The target is a YbaK/EbsC family protein from an unclassified Streptomyces.

Target sequence: MVTVQGYLQQRNVACKEYQHSPAYTAIARAEALVRMHSVDPLDVVKVLLLRAGRFRSKWSLVIIPAGRRLNMYTASQSVGRECRLATEQEIRKMFPWCSLGCLPALGGLLRIPQYIDPDVCQRQVIIFSAGEPAHSVEVSLDDLINVEPDVAVKALCRVAI

Starting nanobody binder, numbered sequentially along the chain: EVQLQASGGGFVQPGGSLRLSCAASGATFSRGWMGWFRQAPGKEREFVSAILVRNPKLHYYADSVKGRFTISRDNSKNTVYLQMNSLRAEDTATYYCAWIELYYYDQQYYYWGQGTQVTVSS

This is the structural model for those sequences.
């Protein structure tokens, strides 16, 4: 399995790496990064695995601000199918190399599409876990969008801008 | 002063197409969203589509227009377009262009243009 940093390097995407106290949620990660590295907490994102549909399920990665909650009704409307969050067991089975709460914002690495909330789109950089509780990366959002194979903007928290 | 001028409205039959344009002036548009909203008589103004000024690959649509409308931006100009295909009677409205400057997550500032009328009728 290619590491987060290796994946980005192969695609010529520069990243800044952060070591920090262990964090298992996006909010805790933002707090640790603010305390230890003085990053802008608005650049920290929450990465969730979403399952769409009952019969022929499809997986997608959803990227929302760390301080926001996913709105399942809004997300289902935006995706066009009934959605739910992946269970811990599903995440462990699909991505055993990744600690729970530490999914990276890299749909191409995970080989699934990813959806970005409009409130994230205005950030110039985003910060997310490198698959481990104490290690995060910062990347240019535009650089990431340019290399990622399947990215779309969808309303995931609130209905409109 | 920021000015937004929408144009391209008109009368069209159901199933037809129109292309709206929104020319922006009076500021350097380097951040925020350019978008389209619409208002039918007796109804509230509703979101139609938005495109990120910094990166036009980032755009999205209201569910009611997905697959029929396409938003785009001219890279060399401060102009945003809305290509409207497969028009239906319920698309009849005054269409407004807006620049939406998101200062912080919960604070948005809207700059509105004049509306352009779109009428879809047999």

Every structure and outcome here comes from computational prediction, not from measurement.

## Trial 1: Arg31 and Tyr109

The binder's first edits were Arg31 to Ser in CDR1 and Tyr109 to Thr in CDR3. Neither original residue steadily touched the target. The variant's predicted affinity came out far behind that of the starting design, which remained the parent sequence. No reliable binding pose emerged, and the contacts do not explain why.

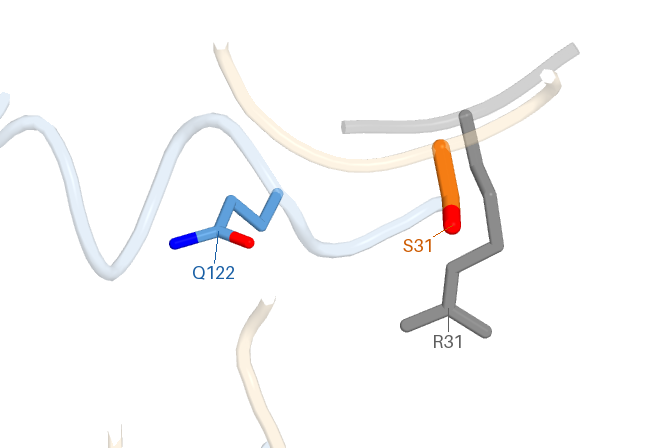
Arg31 to Ser near target Gln122, with the old side chain gray, the new one orange and the target blue. Each close-up shows one of several predicted models, with close polar atoms joined by dashes; a bond that most other predictions lack is treated as absent in the text.

## Trial 2: Phe29, Arg31 and Gln108

This trial combined Phe29 to Asn, Arg31 to Ser and Gln108 to Pro. Only Gln108 had a steady partner, the target's Ile161. Against the parent sequence, the variant won on predicted affinity, and all three edits were kept.

Pro108 rested against target Arg158, Ser31 grazed target Gln122, and Asn29 made no lasting contact. The binder's Trp33 and Leu102 backbone gained hydrogen bonds to Gln122, though some contacts elsewhere disappeared. Proline may have usefully stiffened CDR3, but its effect was not isolated.

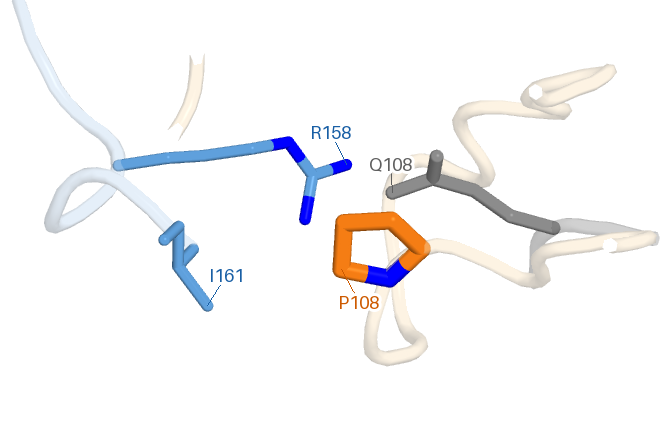
Gln108 to Pro, with target Arg158 and Ile161.

## Trial 3: Trp33, Tyr103 and Tyr104

Next came Trp33 to Leu, Tyr103 to Leu and Tyr104 to Phe. Trp33 had covered target Pro118, Cys121 and Gln122, Tyr103's backbone had bonded to target Arg158, and Tyr104 had nestled against target Leu42, Pro65, Gly67 and Arg68. The model expected greatly diminished binding and found no convincing pose. Losing the hydrogen-bonding groups of Trp33 and Tyr104 may have contributed.

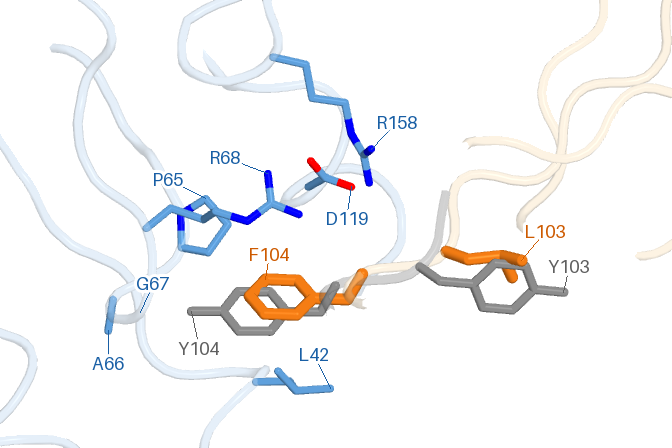
Tyr104 to Phe and Tyr103 to Leu, with target Leu42, Gly67, Arg68 and Arg158.

## Trial 4: Ser31, Gly32 and Tyr110

The edits were Ser31 to Arg, Gly32 to Ser and Tyr110 to Val. The first two residues had brushed target Gln122, and the third target Ile161. Binding was predicted to stay about flat, so the parent sequence stood. Arg31 approached the similarly charged target Arg123, while Ser32 and Val110 had no steady partners. The lost contacts were probably too light to matter much.

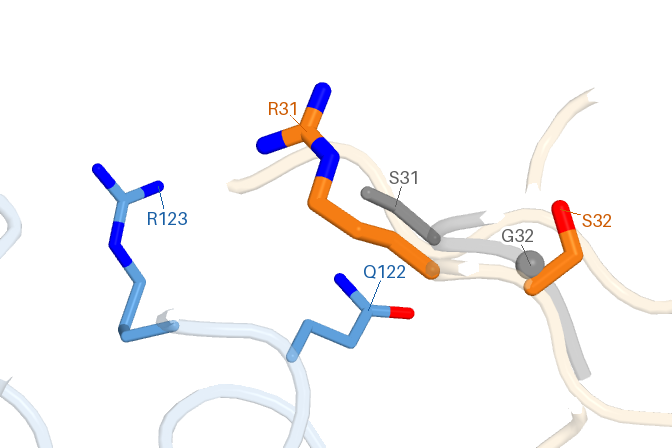
Ser31 to Arg and Gly32 to Ser, with target Gln122 and Arg123.

## Trial 5: Val53 and Tyr103

Val53 to Ala changed a residue with no regular contact, and Tyr103 to Arg changed one whose backbone bonded to target Arg158. Here the edits kept predicted binding about steady and were not adopted. Ala53 stayed uninvolved and Arg103 preserved the bond, as one might expect of an interaction made by the main chain.

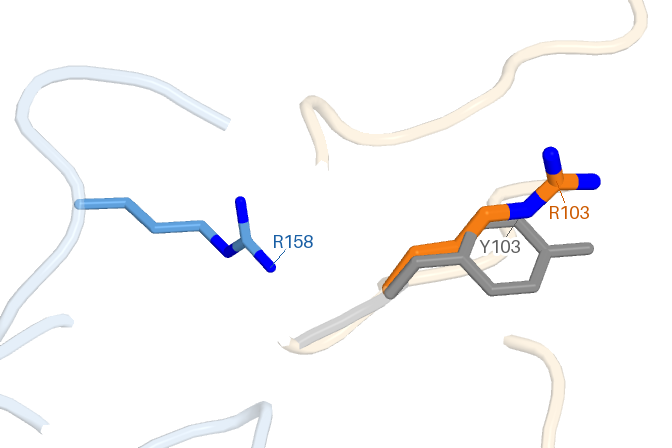
Tyr103 to Arg beside target Arg158.

## Trial 6: Gly32, Arg54 and Tyr104

Gly32 to Asn was joined by Arg54 to Trp and Tyr104 to Leu. Gly32 had skimmed target Gln122, Arg54 had formed a salt bridge with target Asp142, and Tyr104 had hydrogen-bonded to the backbone of target Gly67. In simulations, the variant bound far less favorably than the parent sequence, with no dependable pose. A plausible reason is that tryptophan lacks arginine's charge and leucine lacks tyrosine's hydroxyl.

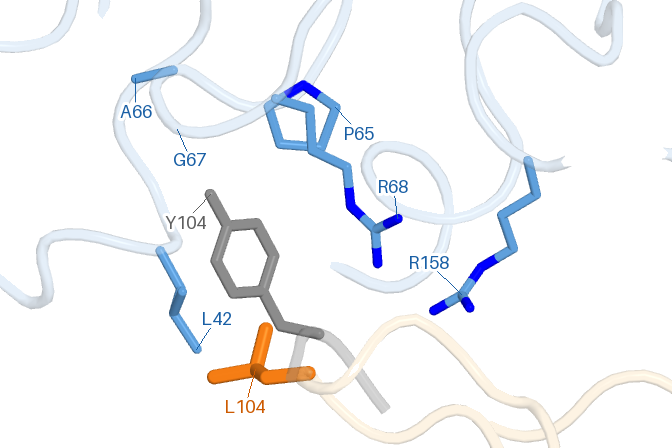
Tyr104 to Leu, overlaid on the parent's pose, with target Leu42, Pro65, Gly67 and Arg68.

## Trial 7: Leu52 and Leu102

This trial paired Leu52 to Ile with Leu102 to Phe. Leu52 had leaned on target Cys121, and Leu102 on target Pro118, Asp119 and Gln122. Computed affinity came out far behind the parent sequence's, and the binder could not be placed reliably. Both edits preserved hydrophobicity, suggesting that shape matters at one or both sites.

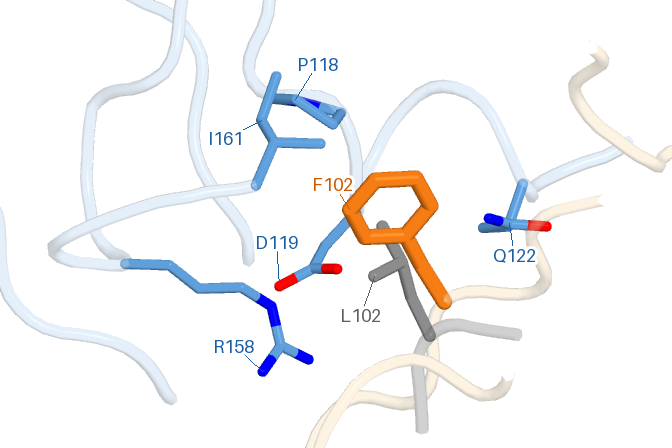
Leu102 to Phe, with target Pro118, Asp119 and Gln122.

## Trial 8: Lys57 and Leu102

The edits were Lys57 to Gly and Leu102 to Asn. Lys57 had hydrogen-bonded to target Asn146, while Leu102 had lain against the target helix around Pro118. Against the parent sequence, the variant lost heavily on predicted affinity. No clear pose emerged, perhaps because glycine cannot supply lysine's bond and polar asparagine poorly replaces leucine's packing.

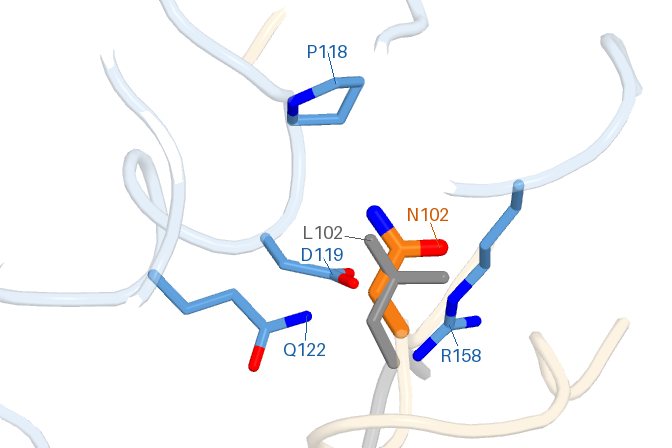
Leu102 to Asn, with target Pro118, Asp119, Gln122 and Arg158.

## Trial 9: Tyr103 and Tyr110

Tyr103 to Arg returned, now with Tyr110 to Leu. Tyr103's backbone had bonded to target Arg158, and Tyr110 had grazed target Ile161. Given these edits, the model expected improved binding, and both entered the parent sequence.

Arg103 kept the backbone bond and Leu110 had no steady contact, so the contacts leave the gain unexplained. Trial 5's tie hints that Leu110 mattered, although that variant also carried Ala53.

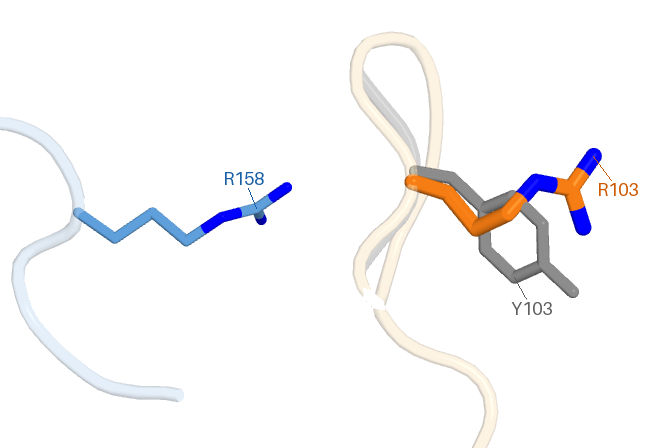
Tyr103 to Arg, with target Arg158.

## Trial 10: Ser31 and Asp106

Ser31 to Arg and Asp106 to Asn altered residues in light contact with target Gln122 and Arg158, respectively. With both applied, binding was predicted to go up, and they were carried forward.

The new residues touched the same partners just as lightly. Binder Leu102 traded target Ile161 for Arg158, and binder Lys57 lost its packing against target Ile145. A subtle resettling of the loops may have helped, but neither edit can take the credit alone.

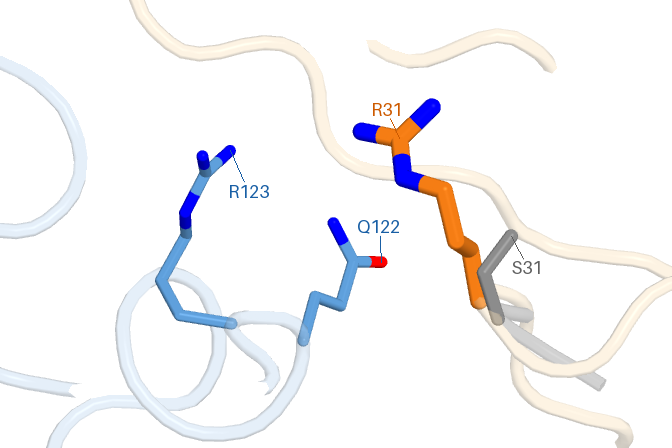
Ser31 to Arg, with target Gln122 and Arg123.

## Trial 11: Arg54, Leu58 and Tyr104

This trial made Arg54 to Lys, Leu58 to Tyr and Tyr104 to Val. Arg54 had held target Asp142 and the target backbone from Cys121 to Arg123. Leu58 had sat against target Cys121, Ile145 and Val153, and Tyr104 against the target's Gly67 loop.

Here the edits sharply lowered predicted binding and left no trustworthy pose. Lysine offers fewer hydrogen-bond donors than arginine, Tyr58 may have been too bulky, and Val104 may have been too short.

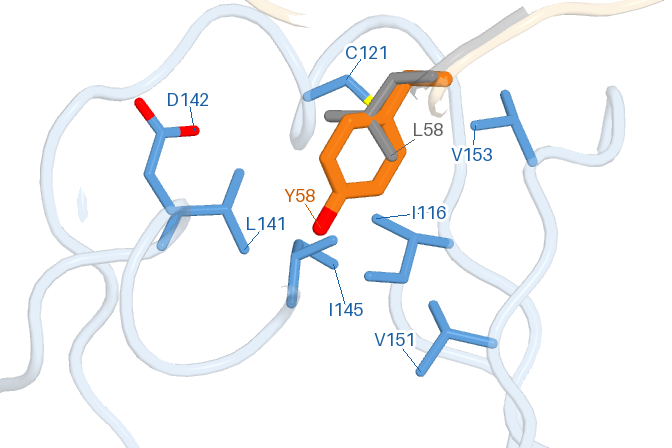
Leu58 to Tyr, overlaid on the parent's pose, with target Cys121, Ile145 and Val153.

## Trial 12: Arg54 and Tyr104

Arg54 to Ser and Tyr104 to Phe revisited the partners of target Asp142 and Gly67. In simulations, the variant bound much less favorably than the parent sequence. Ser54 made no lasting contact, and Phe104 only brushed target Arg158. Binder Arg31 picked up bonds to the backbone of target Gln122 and Arg123, apparently too little to offset the lost salt bridge and tyrosine contacts.

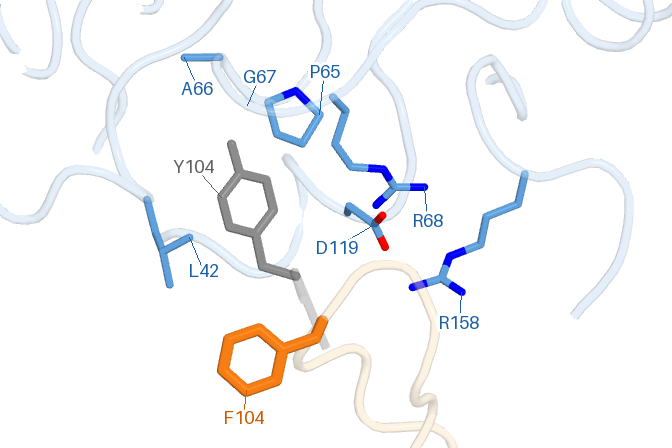
Tyr104 to Phe, with target Leu42, Pro65, Gly67, Arg68 and Arg158.

## Trial 13: Leu52 and Glu101

Next were Leu52 to Met and Glu101 to Ser. Leu52 had rested on target Cys121, while Glu101 had only just reached target Gln122. Predicted affinity fell far behind the parent sequence's, with no settled pose. Flexible methionine may have fitted poorly, or Glu101 may have supported the shape of CDR3.

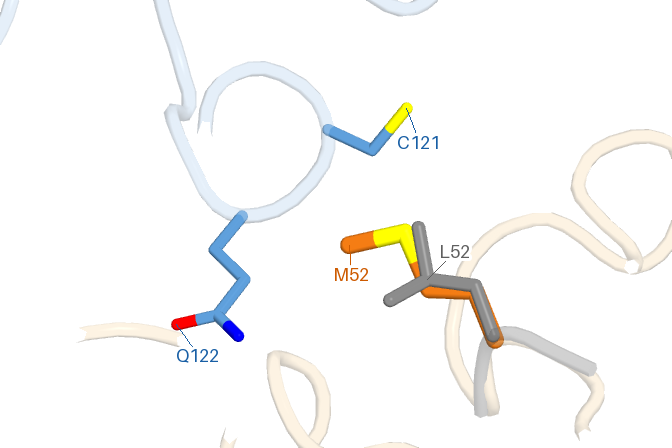
Leu52 to Met, with target Cys121 and Gln122.

## Trial 14: Leu58 and Ile100

Leu58 to Val and Ile100 to Val each trimmed a side chain. Leu58 had spanned target Cys121, Ile145 and Val153, and Ile100 had skimmed target Gln122 and Ile161. The variant lost to the parent sequence on computed affinity by a wide margin. Of those partners, Val58 reached only Cys121 and Val100 grazed only Ile161, suggesting that the shorter side chains left gaps.

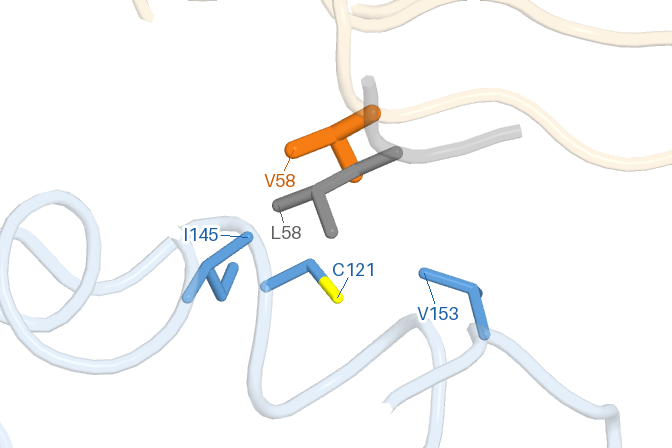
Leu58 to Val, with target Cys121, Ile145 and Val153.

## Trial 15: Arg103 and Pro108

Arg103 to Ala and Pro108 to Trp changed residues that had both contacted target Arg158. The model expected greatly diminished binding. Ala103 kept the backbone bond, and Trp108 spread over target Arg158, Ala160 and Ile161. However, binder Tyr104 lost its packing against target Pro65 and its bond to target Gly67, so a shift in CDR3 may have outweighed the added contact.

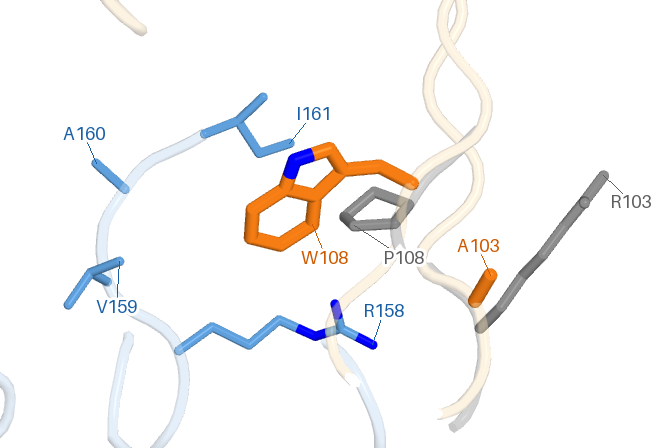
Pro108 to Trp and Arg103 to Ala, with target Arg158 through Ile161.

## Trial 16: Trp33, Leu58 and Pro108

The edits were Trp33 to Ile, Leu58 to Asn and Pro108 to Leu. Trp33 and Leu58 had both pressed against target Cys121, and Pro108 against target Arg158. Binding was predicted to go down steeply, and no credible pose appeared. A smaller residue at 33 and a polar one at 58 probably weakened the hydrophobic packing.

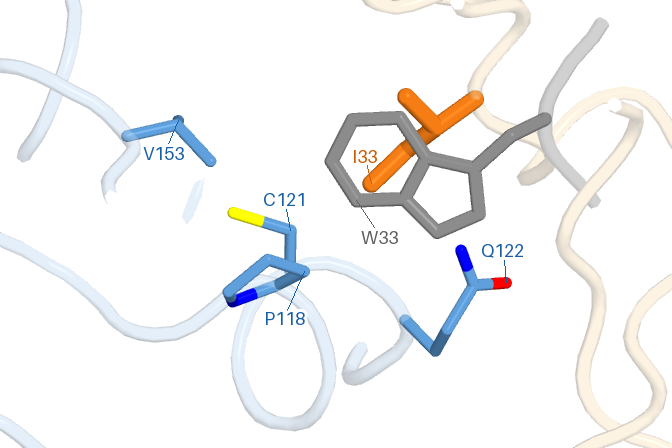
Trp33 to Ile, with target Pro118, Cys121, Gln122 and Val153.

## Trial 17: Ser30, Tyr104 and Pro108

This trial combined Ser30 to Gly, Tyr104 to Phe and Pro108 to Tyr. Ser30 had no steady partner, Tyr104 had gripped the target's Gly67 loop, and Pro108 had met target Arg158. Here the edits kept predicted binding roughly steady and were not retained.

Gly30 and Phe104 made no lasting contact, but Tyr108 lay against target Ile161, and binder Tyr105 gained backbone bonds to target Arg68 and Arg158. These may have compensated for losing Tyr104. The tie also suggests that replacing Arg54 contributed to the loss in trial 12.

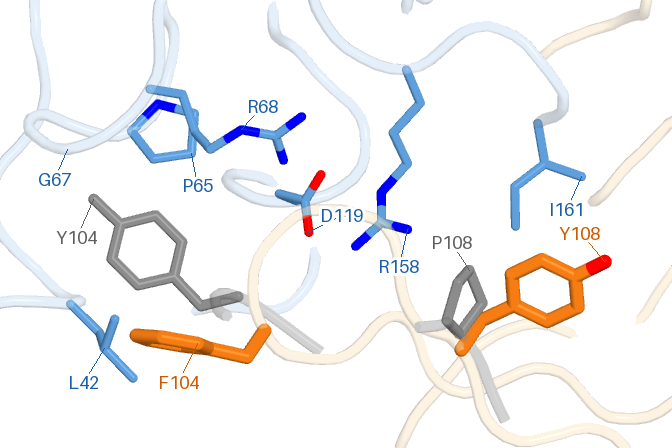
Tyr104 to Phe and Pro108 to Tyr, with target Gly67, Arg68, Arg158 and Ile161.

## Trial 18: Trp33 and Leu58

Trp33 to Thr and Leu58 to Pro changed residues that had together covered target Pro118, Cys121, Gln122, Ile145 and Val153. In simulations, the variant bound far less favorably than the parent sequence and had no reliable pose. Threonine probably could not fill tryptophan's space, and proline may have distorted CDR2.

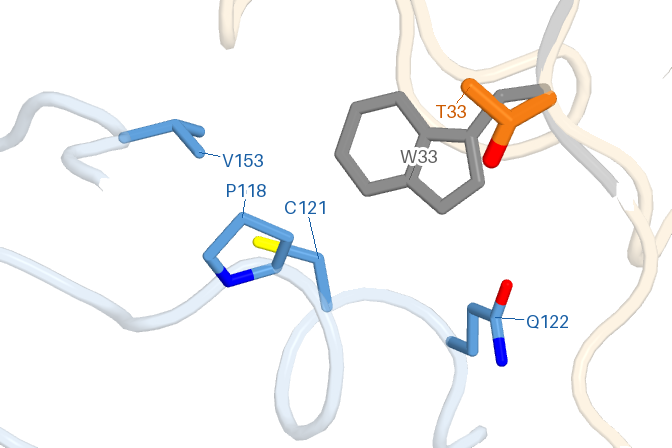
Trp33 to Thr, overlaid on the parent's pose, with target Pro118, Cys121 and Gln122.

## What this target wants from a binder

The best design came from trial 10 and was predicted to bind far better than the start. It carried Phe29 to Asn, Tyr103 to Arg, Asp106 to Asn, Gln108 to Pro and Tyr110 to Leu, with Arg31 restored.

Final sequence: EVQLQASGGGFVQPGGSLRLSCAASGATNSRGWMGWFRQAPGKEREFVSAILVRNPKLHYYADSVKGRFTISRDNSKNTVYLQMNSLRAEDTATYYCAWIELRYYNQPYLYWGQGTQVTVSS

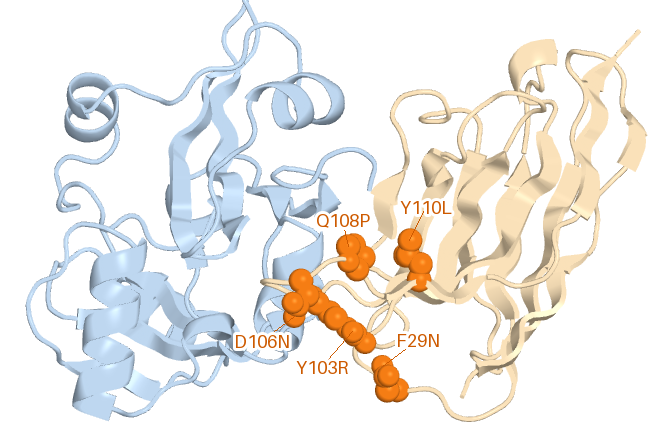
The final complex, with the target pale blue, the binder pale orange and side chains that differ from the start as orange spheres.

The predictions favor closely fitted hydrophobic side chains over the target's Pro118, Cys121, Ile145 and Val153, supplied by the binder's Trp33, Leu52, Leu58, Tyr60 and Leu102. Beside that patch, they favor polar partners: binder Arg54 and Asn55 for target Asp142, and binder Lys57 for target Asn146. In CDR3, they favor Tyr104 against the target's Gly67 loop, with Pro108 and the backbone of residue 103 at target Arg158, although a variant with Phe104 and Tyr108 did about as well.

Because edits always came in groups, lessons about single positions remain inferences. Still, the predicted gains came from the edges of the interface, while every variant that altered binder position 33, 52, 54, 58 or 102 fared far worse. The predictions therefore favor tuning the periphery, and they argue against replacing Arg54 or making the hydrophobic core residues smaller, bulkier or polar.